The target was an OmpH family outer membrane protein from a Bacteroidota bacterium.

Target sequence: MKTMAKALFLLLVLAAAATAKEAKIGIIVSSRILEEYPEAQDAQRTLSDEIQEWQRQAQEKQDELQSLSDELNQQAMMFYSEEKKAEKQDEFQRKLAEYRDFQNQIETRAMQRNQELFQPINDKIQKVIDKIAAEEGFDLILDAVGTNIAYADPSLDITDLVLEELKKQ

Starting binder sequence: DEERRREAIFFYFMFISFQLSNALQKAAERSPNPEEAKREIREVLREMFRELLRLNESGGGNEREYQHVLSRYARRLARLVREMQ

This is the structural model for those sequences.
């Protein structure tokens, strides 16, 4: 009786183990995808060029402010009429307001361009990830960048597979 | 080289900020007042972008500096999202 009960229990455990679902886990390195995917490289170049141009324009406005500030602090200022001094101070305040408005515009535009440039890239990457997950049977795919992964078997890394599929598009 | 490396670091953190923005905007859709939630999130993200742009302009920040900015704003944004629930 005890021997048959042990045999039945062992068979039930083996049957349960045989039906246990394995979780298939993959890992991607999103920084590598961004570095090696041509459309992402194009977006990087576009964003960098636009930000550099905006920063150049901001520098021009700052140089104008610095020039006015220097004039307002020069010893020659003591020879200006009170009307002339007021005109220069008003000009400085107008230019300062223009600079602040331009800086706010840069921040808003940078957010907008970041969204516009990355949205189609993210959509394509996500589609490829979803396709690979379905085809290869992945239950979870983790992004190793920005995640504290203490260890992962290199065989879990599917970054090259994602890149290969992206380049077919 | 050094300039290319700094640009790559900046570009990567701009992409992370894009991912964060998307996740938070989607979370805002579930708020009782989605338009107000989106507006509040956008203002905090604008502050974050200002700091990212400042690091880039000052000769390019290192990875730790960018990560510190994102971590600080991610905690603020997480708190904001909880308060909108």
């Amino acid at each position: 009786m005890k021997t048959m009960a042990k045999a039945l229990f062992l068979l039930l455990v083996l049957a349960a183990a045989a039906t246990a679902k394995e979780a298939k886990i993959g890992i991607i390195v999103s920084s590598r995808i961004l570095e090696e995917y041509p459309e992402a490289q194009d977006a990087q170049r576009t964003l960098s060029d636009e930000i550099q141009e905006w920063q150049r324009q901001a520098q021009e406005k700052q140089d104008e402010l610095q020039s006015l500030s220097d004039e307002l602090n020069q010893q020659a200022m003591m020879f200006y009429s009170e009307e002339k001094k007021a005109e220069k101070q008003d000009e400085f305040q107008r230019k300062l307001a223009e600079y602040r408005d331009f800086q706010n515009q840069i921040e808003t535009r940078a957010m907008q361009r970041n969204q516009e440039l990355f949205q189609p890239i993210n959509d394509k990457i996500q589609k490829v990830i979803d396709k690979i997950a379905a085809e290869e049977g992945f239950d979870l795919i983790l992004d190793a960048v920005g995640t504290n992964i203490a260890y992962a078997d290199p065989s879990l890394d599917i970054t090259d597979l994602v890149l290969e599929e992206l380049k077919k598009q | 080289d050094e300039e290319r490396r700094r640009e790559a670091i900046f570009f990567y953190f701009m992409f992370i900020s894009f991912q964060l923005s998307n996740a938070l905007q989607k979370a805002a859709e579930r708020s009782p007042n989605p338009e107000e939630a989106k507006r509040e999130i956008r203002e905090v993200l604008r502050e974050m972008f200002r700091e990212l742009l400042r690091l880039n302009e000052s000769g390019g920040g290192n990875e730790r500096e960018y990560q510190h900015v994102l971590s600080r704003y991610a905690r603020r944004l997480a708190r904001l999202v909880r308060e909108m629930q």

All structures and outcomes described here came from computational prediction, not from measurements of binding.

## Variant 1: positions 18, 19 and 50

Changing the binder's phenylalanine 18 to tyrosine, glutamine 19 to tyrosine and arginine 50 to isoleucine made the modelled interface deteriorate sharply. In the starting design, the initial baseline, Phe18 lay against target Gln115, Phe118, Gln119 and Asn122, Gln19 grazed Asn122, and Arg50 formed a salt bridge with Glu107. Isoleucine cannot supply that charge, but the variant had no reliable pose, and no single substitution could be blamed.

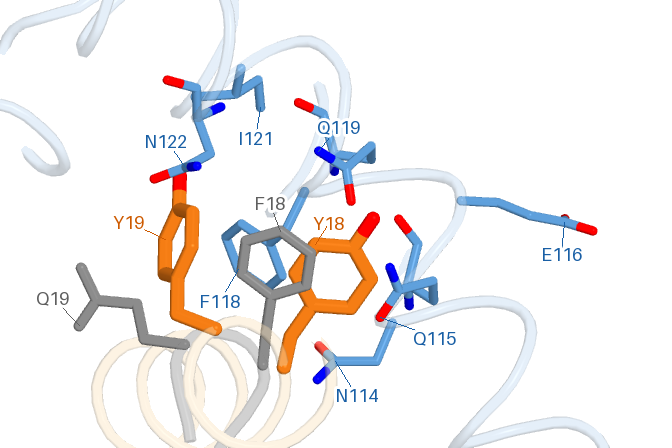
Phenylalanine 18 to tyrosine and glutamine 19 to tyrosine, overlaid on the baseline pose near target Gln115, Phe118, Gln119 and Asn122, with old side chains gray, new ones orange and target residues blue. Each close-up shows one of several predicted models, with close polar atoms joined by dashes; a bond that most other predictions lack is treated as absent in the text.

## Variant 2: positions 11, 17 and 18

With phenylalanine 11 changed to leucine, serine 17 to lysine and phenylalanine 18 to histidine, the modelled interface deteriorated severely. In the binder's first helix, Phe11 had rested on target Ala43, Gln44 and Phe118, and Ser17 had hydrogen-bonded to Asn114. The variant could not be placed with confidence. Reduced hydrophobic surface at 11 and 18, or crowding by the long lysine, may have contributed.

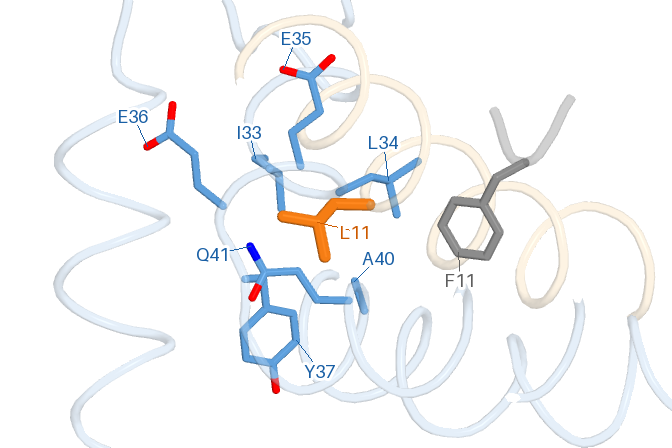
Phenylalanine 11 to leucine, overlaid on the baseline pose near target Leu34, Tyr37 and Ala40.

## Variant 3: position 14

Substitution of methionine 14 to glutamine alone caused a large deterioration of the modelled interface. Met14, in the first helix, had packed against target Leu47 and Asn114, with a backbone hydrogen bond to the latter. No dependable pose remained. Because glutamine is similar in length, the likely cause was its polar amide, which is costly to bury beside a leucine.

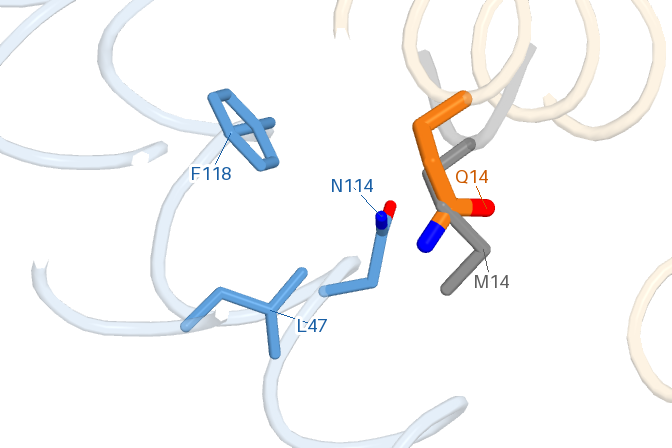
Methionine 14 to glutamine, with target Leu47, Asn114 and Phe118.

## Variant 4: position 49

The change of phenylalanine 49 to methionine improved the modelled interface greatly. Phe49, in the binder's second helix, had contacted target Ala110, Met111 and Asn114. Met49 kept Ala110 and Met111 but exchanged Asn114 for Glu107, while binder Leu53 gained a backbone hydrogen bond to target Gln55. A flexible hydrophobic chain probably fitted this helical surface better than a rigid ring. The variant became the baseline.

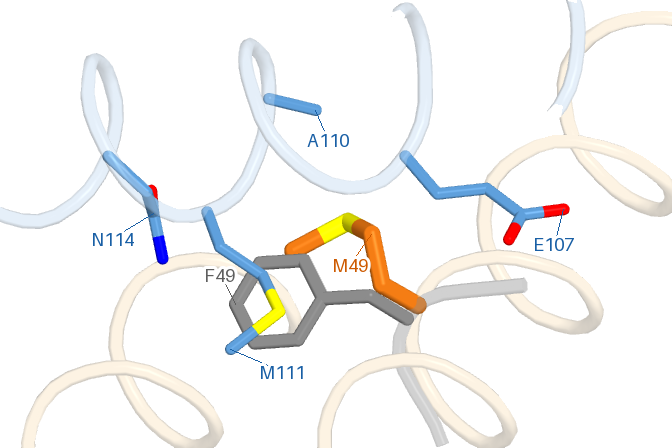
Phenylalanine 49 to methionine, with target Glu107, Ala110, Met111 and Asn114.

## Variant 5: positions 8, 18 and 56

When alanine 8 was changed to serine, phenylalanine 18 to asparagine and asparagine 56 to lysine, the modelled interface deteriorated. Asn18 retained only target Gln115 from the patch that the ring had covered. Position 8 stayed marginal, and Lys56 settled against target Ile51. Elsewhere, binder Phe11 shifted from target Ala40 and Ala43 toward Ser48, and binder Met14 lost Leu47. Removal of the ring was a plausible cause, although it was not isolated.

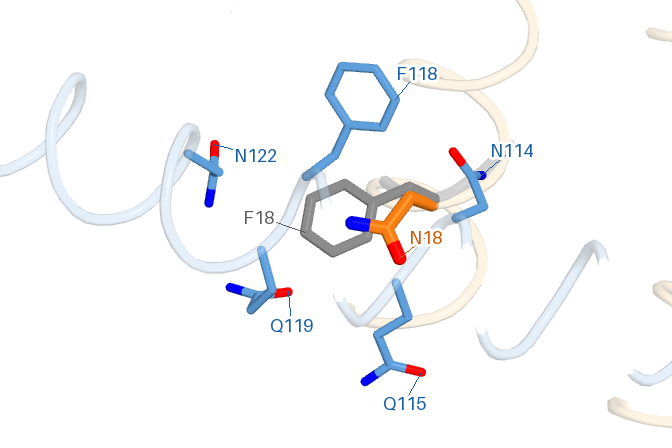
Phenylalanine 18 to asparagine, with target Gln115, Phe118, Gln119 and Asn122.

## Variant 6: positions 16, 18 and 19

Combining isoleucine 16 to arginine, phenylalanine 18 to tyrosine and glutamine 19 to arginine improved the modelled interface. Tyr18 preserved the packing of Phe18. Arg16 brushed target Gly146, where isoleucine had made no steady contact, and Arg19 remained at the fringe of Asn122. Binder Tyr12 gained packing on target Ser30 and binder Ser17 regained its hydrogen bond to Asn114, while binder Asn22 lost its bond to Gln119. These small shifts did not reveal which substitution helped. All three were carried into the new baseline.

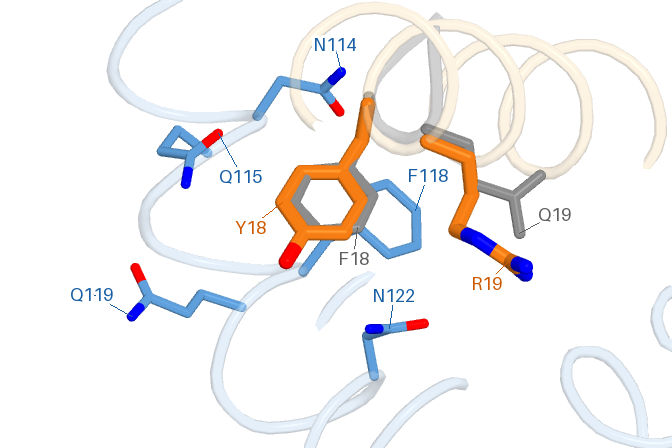
Phenylalanine 18 to tyrosine and glutamine 19 to arginine, with target Gln115, Phe118, Gln119 and Asn122.

## Variant 7: positions 15, 21 and 85

Substituting phenylalanine 15 to tyrosine, serine 21 to arginine and glutamine 85 to leucine led to a deterioration of the modelled interface. Tyr15 kept the first helix's packing on target Leu34 and Phe118 and added a hydrogen bond to Asn122. Arg21, unlike serine, reached the target, bonding to the backbone of Met111, while position 85 stayed out of steady contact. Binder Arg46 lost its hydrogen bond to target Asn104, but the contacts offered no clear explanation overall.

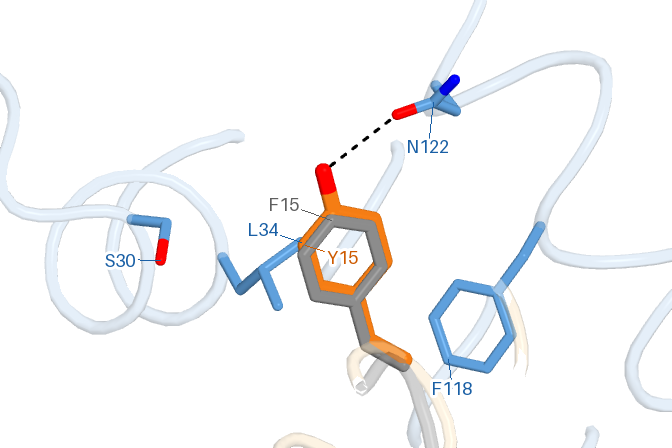
Phenylalanine 15 to tyrosine, with target Ser30, Leu34, Phe118 and Asn122.

## Variant 8: position 12

After the change of tyrosine 12 to phenylalanine, the modelled interface deteriorated. Both rings, projecting from the first helix, lay against target Ser30, Ser31, Leu34 and Val145, but only tyrosine could hydrogen-bond to Ser30. Since the side chains differ only by the hydroxyl, that bond probably accounted for the difference.

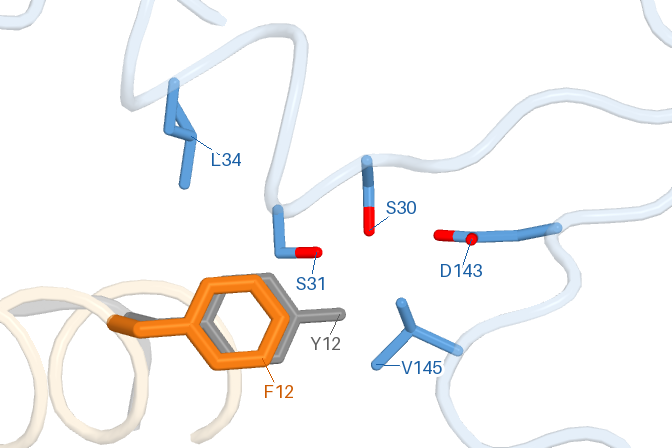
Tyrosine 12 to phenylalanine, with target Ser30, Ser31, Leu34 and Val145.

## Variant 9: position 57

Changing glutamate 57 to alanine left the modelled interface essentially unchanged. Glu57, in a binder loop, had leaned on target Gln55, which the shorter alanine scarcely reached. This contact apparently contributed little, and the baseline kept its glutamate.

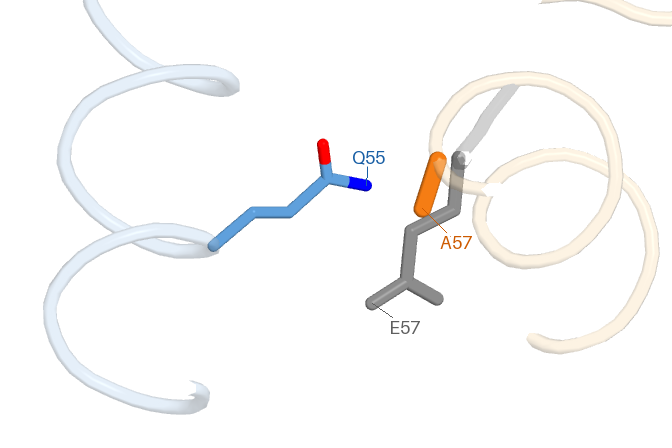
Glutamate 57 to alanine, with target Gln55.

## Variant 10: position 18

The substitution of tyrosine 18 to threonine made the modelled interface deteriorate markedly. Thr18 still touched target Gln115 and Phe118 and formed a hydrogen bond to Asn114, but no longer reached Gln119 or Asn122. Binder Arg19 and Asn22 picked up hydrogen bonds to Asn122 and Gln119, respectively. However, binder Phe11 slipped off target Ala40 and Ala43, and binder Tyr12 lost its bond to Ser30. The broad ring therefore seemed to help seat the whole first helix, a role the new polar contacts did not fill.

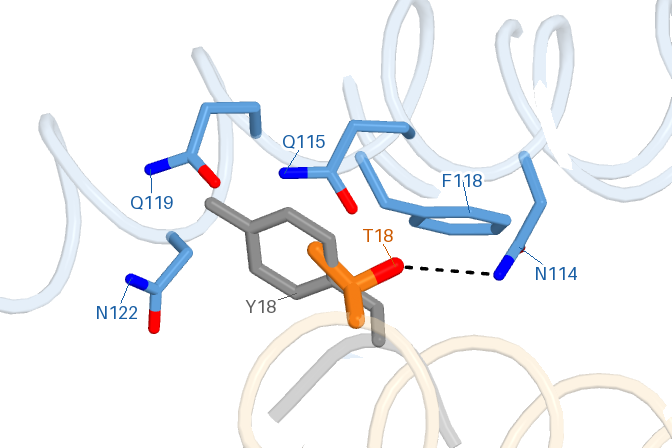
Tyrosine 18 to threonine, with target Asn114, Gln115, Phe118, Gln119 and Asn122.

## Variant 11: position 15

A change of phenylalanine 15 to isoleucine produced a severe deterioration of the modelled interface. Phe15 had spanned target Leu34 and Phe118, and without it the complex was not confidently predicted. Hydrophobicity alone was apparently insufficient, perhaps because the shorter, branched isoleucine lacks the reach and flat face of a ring.

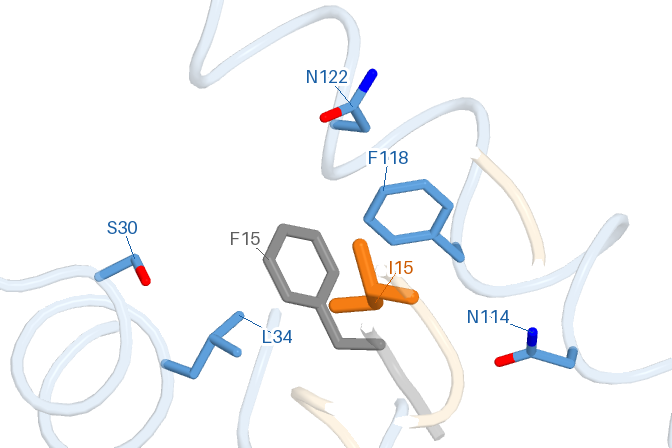
Phenylalanine 15 to isoleucine, with target Leu34, Phe118 and Asn122.

## Variant 12: position 18

Reverting tyrosine 18 to phenylalanine made no appreciable difference to the modelled interface. The ring covered the same target residues, Gln115, Phe118, Gln119 and Asn122, and binder Asn22 recovered its hydrogen bond to Gln119. The hydroxyl thus appeared dispensable here, suggesting that the gain in variant 6 came from one or both arginines. Tyr18 stayed in the baseline.

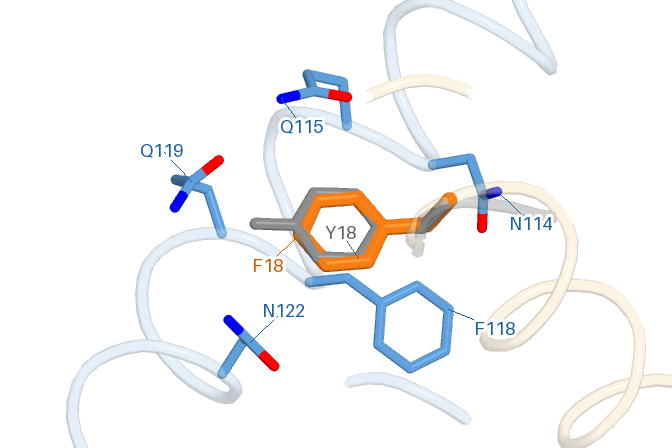
Tyrosine 18 to phenylalanine, with target Gln115, Phe118, Gln119 and Asn122.

## Variant 13: positions 14, 19 and 50

With methionine 14 changed to phenylalanine, arginine 19 to tyrosine and arginine 50 to glutamine, the modelled interface deteriorated sharply. No credible pose was obtained. A rigid ring may have been too bulky for the site of Met14 against target Leu47 and Asn114, and neutral glutamine could not maintain the salt bridge to Glu107. Tyr19 had also appeared in variant 1, but none of these effects could be separated.

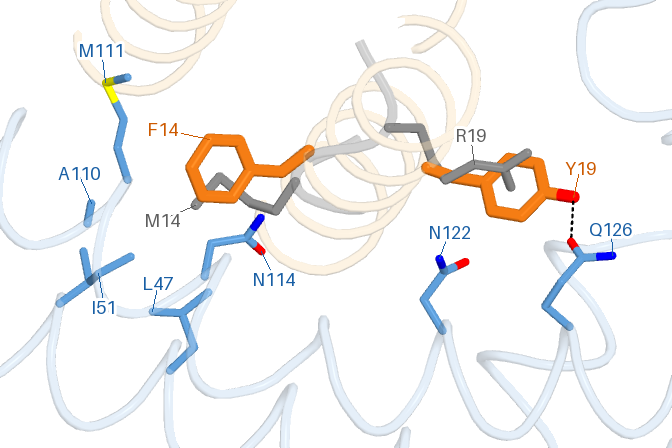
Methionine 14 to phenylalanine and arginine 19 to tyrosine, with target Leu47, Ile51, Asn114 and Asn122.

## Variant 14: positions 12, 15 and 21

On changing tyrosine 12 to asparagine, phenylalanine 15 to tyrosine and serine 21 to arginine, the modelled interface deteriorated. Asn12 contacted only target Ser31, giving up Leu34, Val145 and the hydrogen bond to Ser30. As in variant 7, Tyr15 bonded to target Asn122 and Arg21 to the Met111 backbone, while binder Arg46 lost Asn104. The smaller residue at 12 probably carried a cost, but the pair shared with variant 7 may also have been unfavorable.

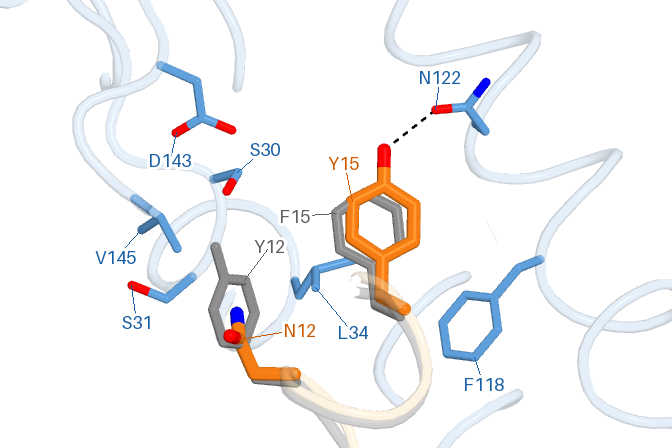
Tyrosine 12 to asparagine and phenylalanine 15 to tyrosine, with target Ser30, Ser31, Leu34, Phe118, Asn122 and Val145.

## Variant 15: position 50

The single substitution of arginine 50 to tyrosine caused the modelled interface to deteriorate. Tyr50 still packed against target Glu107 from the second helix, but the salt bridge was gone. Positive charge, rather than bulk alone, therefore seemed to matter opposite this carboxylate.

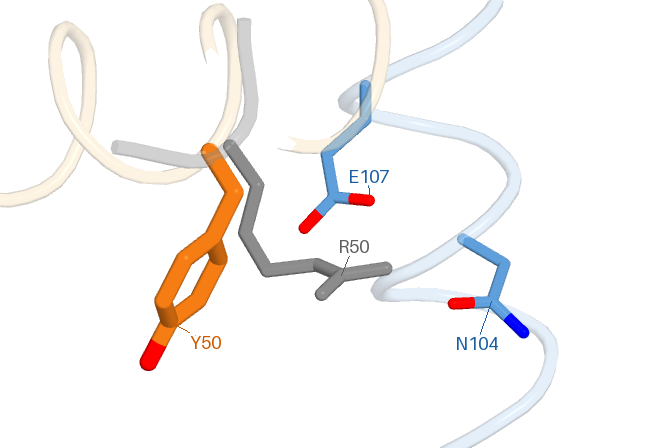
Arginine 50 to tyrosine, with target Asn104 and Glu107.

## Variant 16: position 15

Changing phenylalanine 15 to glutamate resulted in a large deterioration of the modelled interface. The prediction no longer settled on a trustworthy pose. The substitution removed the ring from target Leu34 and Phe118 and introduced a charge that would probably be costly to bury against these nonpolar residues.

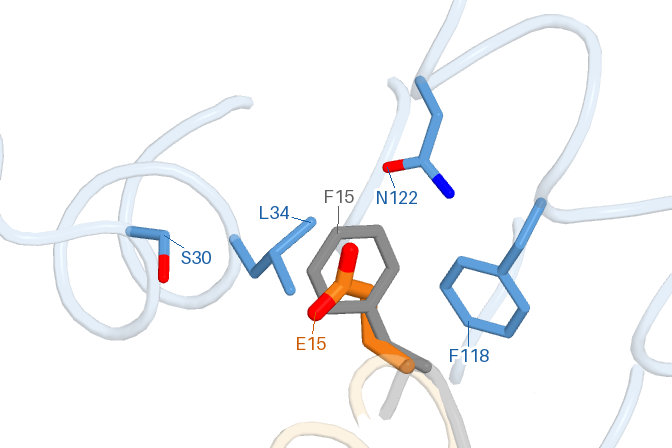
Phenylalanine 15 to glutamate, with target Leu34, Phe118 and Asn122.

## Final design and target preferences

The best design was variant 6, which carried isoleucine 16 to arginine, phenylalanine 18 to tyrosine, glutamine 19 to arginine and phenylalanine 49 to methionine. Its modelled interface was confidently predicted and greatly improved over the start.

Final binder sequence: DEERRREAIFFYFMFRSYRLSNALQKAAERSPNPEEAKREIREVLREMMRELLRLNESGGGNEREYQHVLSRYARRLARLVREMQ

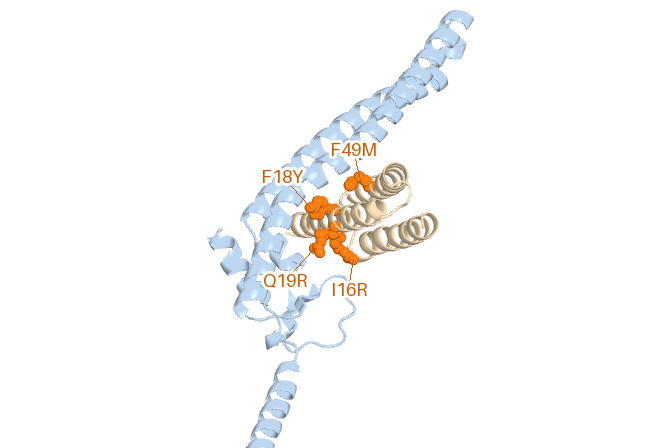
The whole final complex, with the target pale blue, the binder pale orange and side chains that differ from the start as orange spheres.

On the binder's first helix, the predictions favored aromatic residues around target Phe118: phenylalanine at 15, which also covered Leu34, and either phenylalanine or tyrosine at 18. Phe11 packed on the same residue, although it was never tested alone. Tyrosine was preferred at 12, where its hydroxyl reached target Ser30, and methionine at 14, against Leu47. The arginines at 16 and 19 belonged to a favorable combination, but their individual roles remained unresolved.

On the second helix, the predictions favored flexible methionine at 49 against target Ala110 and Met111, and positively charged arginine at 50 opposite Glu107. Loop position 57 tolerated alanine. Changes to avoid, by these predictions, were a polar side chain at 14, a nonaromatic one at 15 or 18, and loss of the hydroxyl at 12 or the charge at 50. Added hydrogen bonds did not make up for lost aromatic packing.